# Reshaping an antibody interface with elongation factor 1-beta

A phenylalanine on a loop was the landmark of this site on elongation factor 1-beta from Euryarchaeota. The starting antibody Fv gathered its heavy chain around that ring, while its light chain faced a largely acidic surface nearby.

Target: MGDVALIIKVMPESPEVNRETIVATIKEKFPRVQDIREEPIGFGLVAIKVALVVPDAEGQTETIEATLNAIDGVERAEIVESTLV

Starting design: VH: EVQLLESGGGLVQPGGSLRLSCAASGFTFSDYAMSWVRQAPGKGLEWVSSIEAGTDDTYYADSVKGRFTISRDNSKNTLYLQMNSLRAEDTAVYYCARLNVNTRTPIFKFDVWGQGTTVTVSS VL: QAVLTQPASLSASPGASASLTCTLRSGLKVKNFSIYWYQQKPGSPPQYLLRYLSDSDKQQGSGVPSRFSGSKDASANAGILLISGLQSEDEADYYCMIVRVTNFVFGGGTKLTVL

Predicted starting complex, target first:
């Protein structure tokens, strides 16, 4: 049983949401986050791309998505890549 | 004088296709994002699709994804909507709208509208 | 389950005020959205009225009279269009709109009658 590398796309709720606040909250909730980047999604708006390495355990990915989706100002957090490491 | 003029509406059977056009004048067409917004008879406004200035990236409402294609020809100052696999619920007046974008503030407003062109999907 | 809910109709007297509401569904917080308002008169396309995010971040449409103003009611999770000093020409359909990233979402519209 190894680890899984996840890439999660975090979409702000609206253009007005402060993305720096979302990033700070992600770092607080996931202190071992590997990388956080902004990805353009159109009209000058950006999504937040999060890279995590977590144990390949039952229910782990659902917990991560639920935690990210509960952040104030987040419309949707969705795993877009999953790779065994 | 800023103007948008839609054409290409008509009566079509379910499963059919139609291509709408929107002729723009009085402004630098290539500088603006453009959109289609529709209104079913006696109903409210529904955003259908947008296309960016410059990048020509496209966005669609879930109700039309995979069936409709927005495009633009900047050399002709014309916006298009290719509508395939038409359904009765696509019956509406289709408005061409200019999307005025200021990403710094941010503001996203439909500040110029055409008169609309009517699409009727009926057997 | 509608993203934005507006009452279907509202009536008010000339000279009075009308308060048109635009309620966001559960899970969306009105504080996070600019609320855009459009007016549509019979037989005509919509026209942009104004945008409201906050008292310090709002925009009136060109030529739109100052008697049109925006606000929010956070406890109701709603944007509000206030029309004061109602005139007969204000009789129209009014639509609210929000931007969800690259998606534009309209309310169902409110028919305002001035009697």
């Amino acid at each position: 049983m190894g680890d899984v590398a996840l890439i999660i796309k975090v979409m702000p709720e609206s253009p007005e949401v402060n993305r720096e606040t979302i990033v700070a909250t992600i770092k607080e909730k996931f202190p071992r986050v590997q990388d956080i980047r902004e990805e353009p999604i159109g009209f000058g708006l950006v999504a937040i791309k999060v890279a995590l390495v977590v144990p390949d355990a039952e229910g782990q990915t659902e917990t991560i998505e639920a935690t990210l989706n509960a952040i104030d100002g987040v419309e949707r957090a969705e795993i877009v890549e999953s790779t065994l490491v | 004088e800023v103007q948008l003029l839609e054409s290409g509406g008509g009566l079509v059977q379910p499963g059919g296709s139609l291509r709408l056009s929107c002729a723009a004048s009085g402004f630098t067409f290539s500088d603006y994002a453009m959109s289609w917004v529709r209104q079913a008879p006696g109903k409210g406004l529904e955003w259908v699709s947008s296309i960016e200035a410059g990048t020509d990236d496209t966005y669609y409402a879930d109700s039309v994804k995979g069936r409709f294609t927005i495009s633009r020809d900047n050399s002709k100052n014309t916006l298009y909507l290719q509508m395939n696999s038409l359904r009765a619920e696509d019956t509406a007046v289709y408005y061409c709208a200019r999307l005025n974008v200021n990403t710094r503030t941010p503001i996203f407003k439909f500040d110029v509208w055409g008169q609309g062109t009517t699409v009727t999907v009926s057997s | 389950q509608a993203v934005l809910t507006q009452p279907a109709s509202l009536s008010a007297s000339p000279g009075a005020s009308a308060s048109l509401t635009c309620t966001l569904r559960s899970g969306l917080k009105v504080k996070n959205f600019s609320i855009y308002w459009y007016q549509q008169k019979p037989g005509s396309p919509p026209q942009y009225l104004l945008r409201y995010l906050s008292d310090s971040d709002k925009q009136q449409g060109s030529g739109v009279p100052s008697r049109f103003s925006g606000s929010k009611d956070a406890s109701a999770n709603a944007g509000i269009l206030l029309i004061s000093g109602l005139q007969s020409e204000d009789e129209a359909d009014y639509y609210c709109m929000i931007v969800r990233v690259t998606n534009f979402v309209f309310g169902g519209g409110t028919k305002l009658t001035v009697l």

All structures and binding effects were model predictions, and experiments might show something different. Numbering is sequential along each chain. Antibody residues are marked heavy or light, and unmarked residues belong to the target. Each variant was built on, and compared with, the current lead.

## Light F33Y/V101L

Light F33Y/V101L was predicted to weaken binding. Light Y33 added a hydrogen bond to target E13. Light L101 traded valine's contacts with M11 and I41 for L45 and E75, and its backbone bonded to that of E13. Nearby, light L28 and K29 let go of E13, which may have offset the gains.

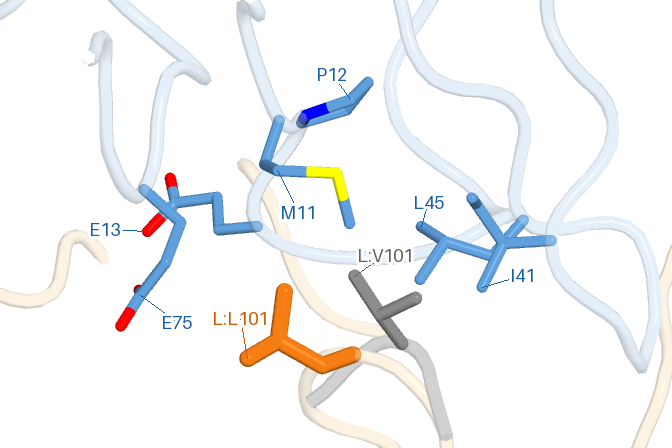
Light V101L near target M11, E13 and L45, with the old side chain gray, the new one orange and the target blue. The close-ups each come from a single predicted structure, whose polar contacts are dashed; the text goes by what most predictions agree on, which may be fewer bonds.

## Heavy Y59V and light V101L

Heavy Y59V with light V101L was expected to leave affinity about the same, so the starting design remained the current lead. The smaller heavy V59 still reached target F43. Light L101 again made its backbone bond to E13, this time touching M11 as well as L45 and E75.

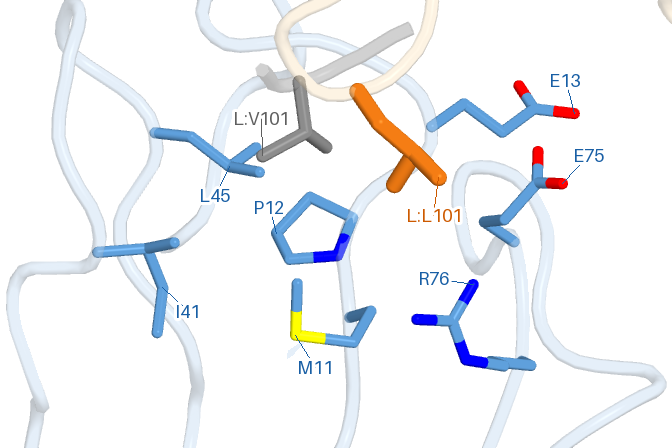
Light V101L beside target M11, E13, L45 and E75.

## Light S34G/V101L

Light S34G/V101L was predicted to strengthen binding and became the current lead. Glycine gave up serine's side-chain hydrogen bond to target E16 but kept the backbone one, while E16 gained a hydrogen bond from light Y36 and a salt bridge with light R51. The leucine sat much as in the previous variant. That salt bridge had not appeared with serine present, suggesting that glycine made room for it.

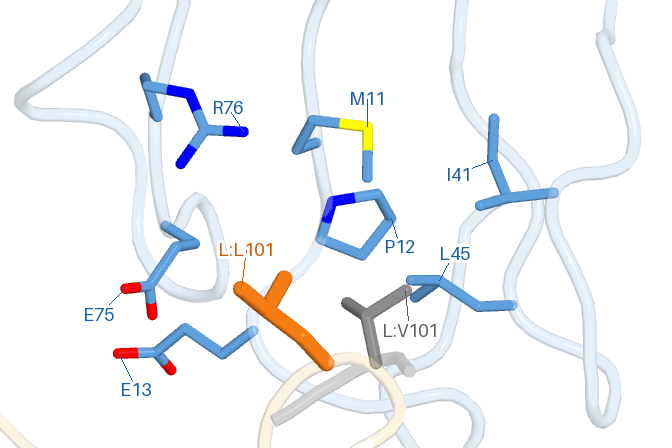
Light V101L among target M11, E13, I41, L45 and E75.

## Light G27R/V99N

The variant carrying light G27R/V99N was expected to be a weaker binder. Where glycine had only grazed target E13, light R27 formed a salt bridge with E75 and bonded to its backbone. Light N99 stayed against P15 but lost the backbone bond to S14. A polar amide may have suited the proline ring less well than valine did.

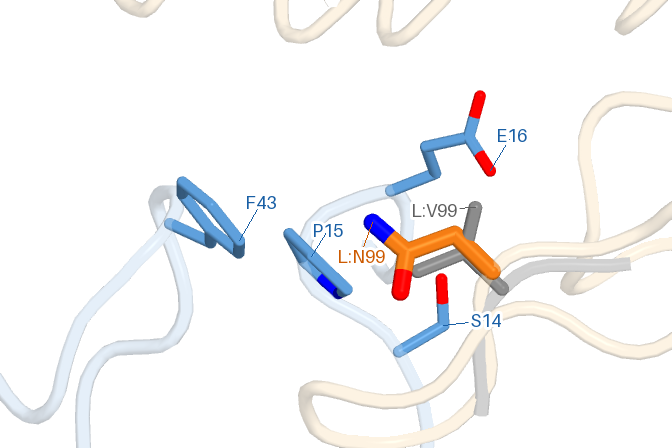
Light V99N next to target S14, P15 and E16.

## Heavy F108M and light N32E

Together, heavy F108M and light N32E were expected to reduce affinity sharply. Methionine kept the contact with target F43 but lost P15. Light E32 gained a backbone bond to S14 but gave up asparagine's hydrogen bonds to E13 and D72, and the salt bridge from light K31 to D72 also disappeared. A carboxylate between these acids was probably repelled.

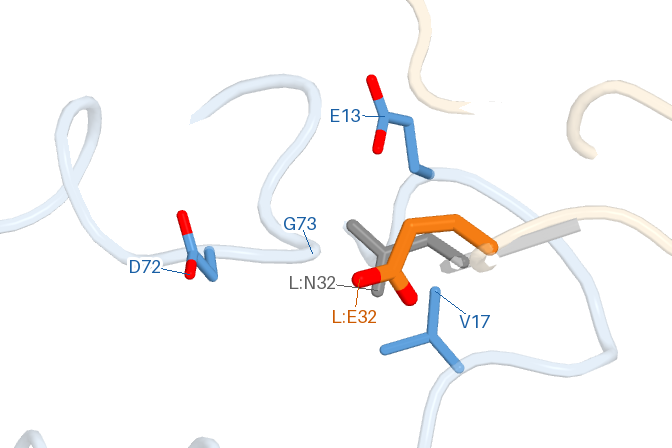
Light N32E with target E13, V17 and D72.

## Light N32R/F33Y

Light N32R/F33Y was predicted to weaken binding greatly. Arginine formed a salt bridge with target D72 but no longer linked it to E13, which instead received a hydrogen bond from light Y33. Light V99 lost its backbone bond to S14. Complementary charge was apparently not enough, perhaps because the long side chain fitted poorly.

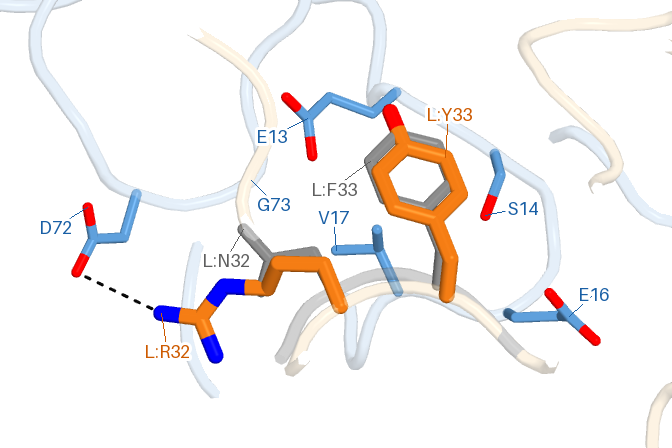
Light N32R/F33Y near target E13, S14 and D72.

## Heavy E52W and light L101Y

Heavy E52W with light L101Y was expected to reduce affinity. Tryptophan lay against target F43 without glutamate's hydrogen bond to its backbone, and heavy A33 and L99 lost touch with that residue. Light Y101 retained M11, L45 and the E13 backbone bond, but not E75. Either aromatic may have been too bulky.

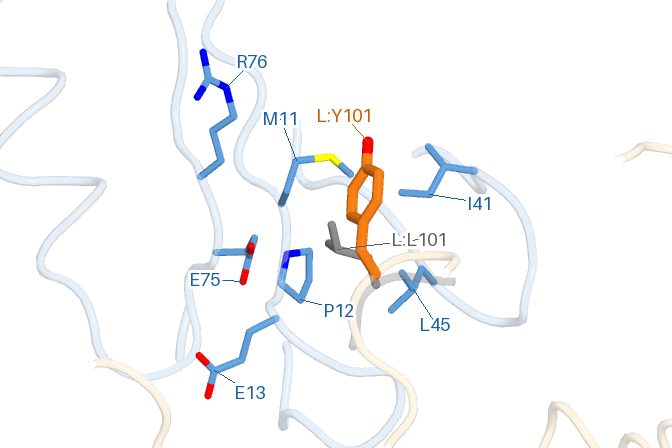
Light L101Y beside target M11, E13, L45 and E75.

## Heavy L99D and light F33Y

A weaker binder was expected from heavy L99D with light F33Y. Leucine had rested against target F43, whereas aspartate scarcely reached it and brought charge to a hydrophobic patch. Light Y33 again bonded to E13, and either substitution could have carried the cost.

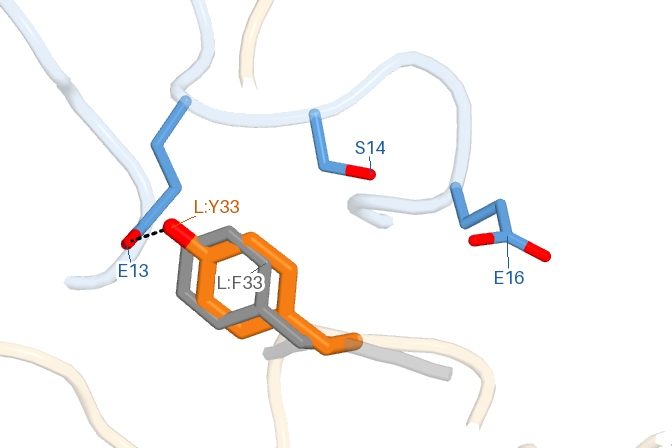
Light F33Y alongside target E13, S14 and E16.

## Heavy Y59V/P106R

Heavy Y59V/P106R was expected to enhance affinity, and both substitutions were carried forward. Proline had touched target P15, while heavy R106 lay along E16 and hydrogen-bonded to the V17 backbone. Heavy F108 exchanged F43 for E16 and G44, and heavy V59 maintained its contact with F43. The arginine's reach offered a plausible explanation, although it was never tested alone.

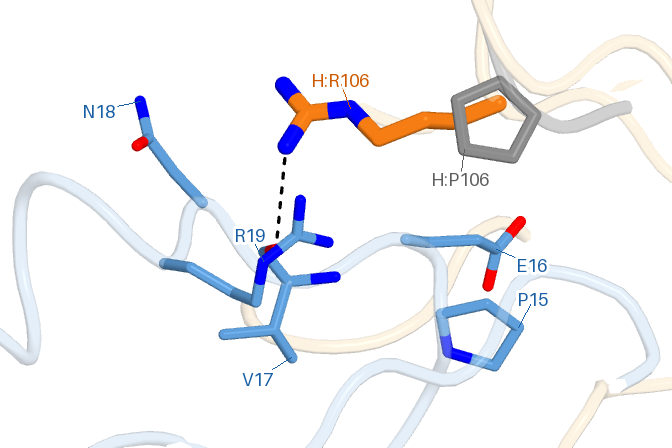
Heavy P106R near target P15, E16, V17 and R19.

## Heavy D57L and light K31H

With heavy D57L and light K31H, the antibody was expected to be a stronger binder, and this variant became the current lead. Leucine settled against target F43, which aspartate had hardly touched, and heavy L99 regained its contact there. Light H31 replaced lysine's salt bridge to D72 with a hydrogen bond. A more hydrophobic enclosure for F43 may have driven the gain.

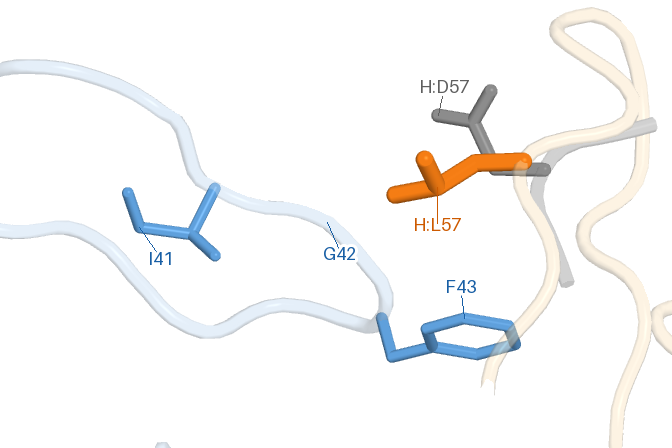
Heavy D57L beside target I41, G42 and F43.

## Heavy V59P and light N32R

Combining heavy V59P with light N32R was predicted to weaken binding. Proline still met target F43, and arginine replaced asparagine's hydrogen bonds to E13 and D72 with salt bridges. However, S14 lost its contact with light F33 and its backbone bond from light V99. Arginine may again have displaced its neighbours, or proline may have strained the heavy-chain backbone.

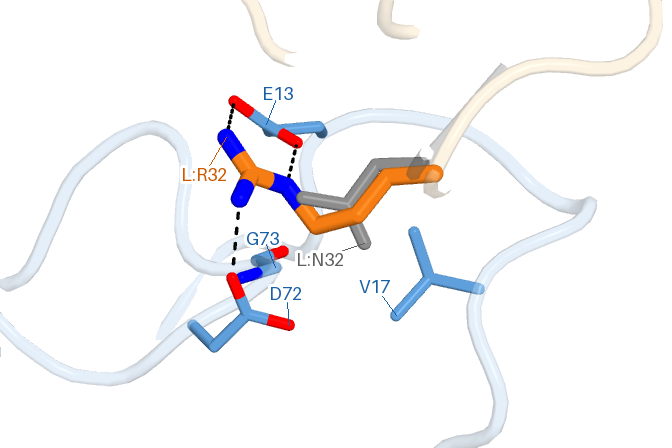
Light N32R with target E13, V17 and D72.

## Light Y36K/T102Y

Light Y36K/T102Y was expected to reduce affinity. Lysine offered target E16 a salt bridge in place of tyrosine's hydrogen bond and packing. Light Y102 added I41 to threonine's contacts with F43 and L45, while the backbone bond from light V99 to S14 was lost. The new interactions seemingly did not repay those losses.

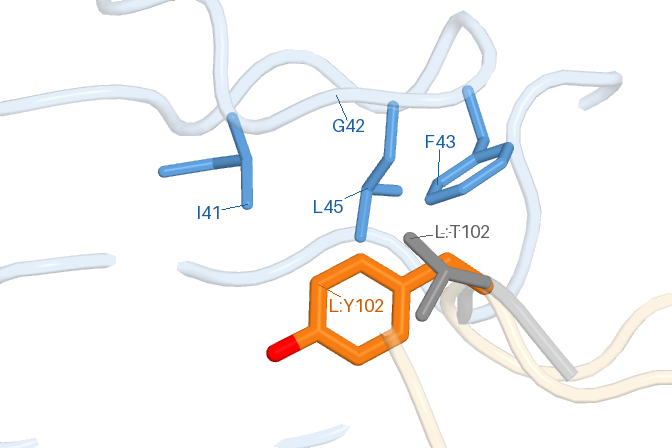
Light T102Y next to target I41, F43 and L45.

## Heavy E52L and light F33L

Heavy E52L with light F33L was expected to give a much weaker binder. Heavy L52 still touched target F43 but lost G42 and the hydrogen bond to the F43 backbone. Light L33 only brushed E13 and S14, where phenylalanine had lain closely. Leucine could presumably replace neither a hydrogen-bond acceptor nor a broad, flat ring.

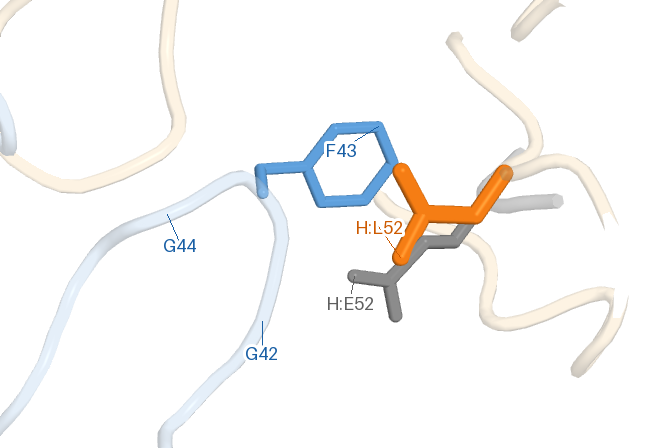
Heavy E52L by target G42, F43 and G44.

## Light F33Y/G34S

Light F33Y/G34S was predicted to weaken binding. The added hydroxyls bonded to target E13 and E16 respectively, but the salt bridge from light R51 to E16 vanished. That loss fitted the idea that serine obstructed the arginine, although the tyrosine may also have contributed to the outcome.

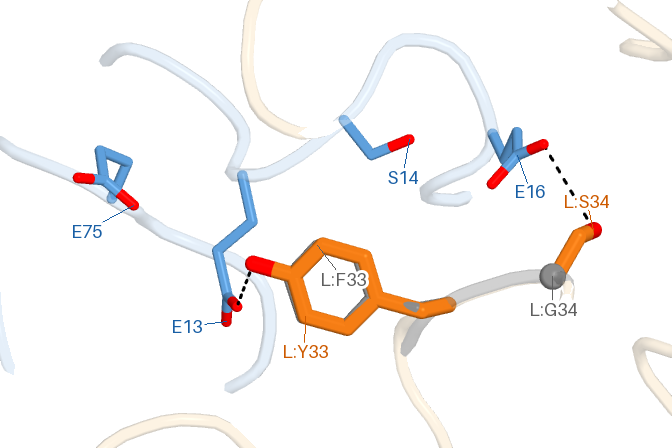
Light F33Y/G34S near target E13, S14 and E16.

## Heavy R106L and light L101V

Heavy R106L with light L101V was expected to reduce affinity. Heavy L106 removed a positive charge near target R19, but touched only P15, giving up E16 and the V17 backbone bond. Light V101 kept E75 and the E13 backbone bond but fell short of M11 and L45. Either position may have needed the longer side chain.

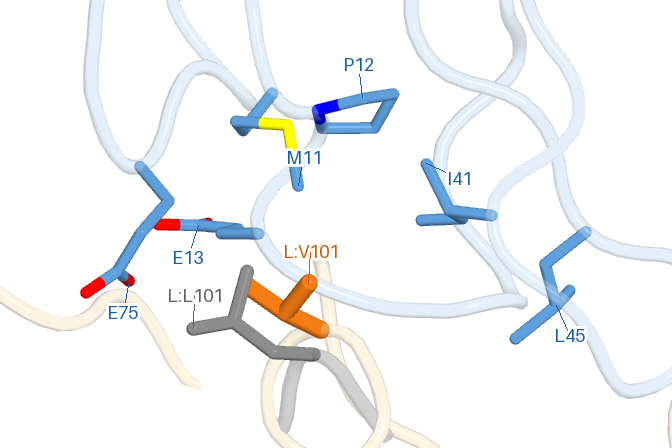
Light L101V among target M11, E13, L45 and E75.

## The final design

The best design combined heavy D57L/Y59V/P106R with light K31H/S34G/V101L and was expected to be a much stronger binder than the start.

Final design: VH: EVQLLESGGGLVQPGGSLRLSCAASGFTFSDYAMSWVRQAPGKGLEWVSSIEAGTDLTVYADSVKGRFTISRDNSKNTLYLQMNSLRAEDTAVYYCARLNVNTRTRIFKFDVWGQGTTVTVSS VL: QAVLTQPASLSASPGASASLTCTLRSGLKVHNFGIYWYQQKPGSPPQYLLRYLSDSDKQQGSGVPSRFSGSKDASANAGILLISGLQSEDEADYYCMIVRLTNFVFGGGTKLTVL

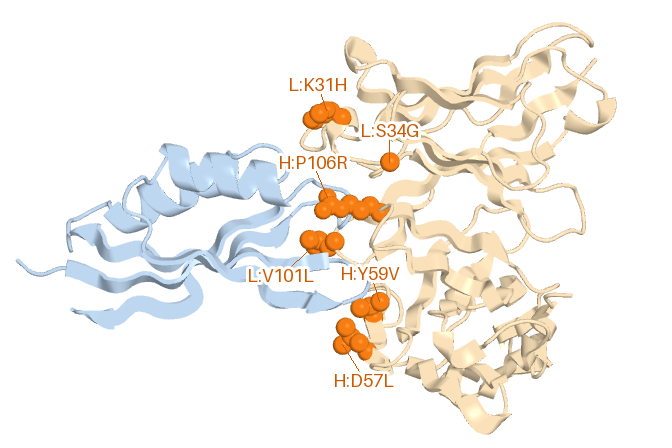
The final complex, with the target pale blue, the antibody pale orange and side chains that differ from the start as orange spheres.

## What this target wanted from a binder

The predictions favored aliphatic side chains around target F43, at heavy L57, V59 and L99, with heavy E52 accepting a hydrogen bond from its backbone. Leucine suited light position 101, spanning M11, L45 and E75.

Along the target loop from E13 to V17, they favored a small neutral amide at light N32, linking E13 to D72, and phenylalanines at light 33 and heavy 108. E16 was best served by glycine at light 34 alongside light Y36 and R51, with heavy R106 reaching on to V17.

The predictions disfavored acids at light 32 or heavy 99, arginine at light 32, and hydrophobic replacements for heavy E52. Every variant containing light F33Y was also predicted to weaken binding, despite its extra hydrogen bond. Because substitutions came in pairs, these preferences remained inferences, but preserving the local fit appeared to matter more than adding salt bridges.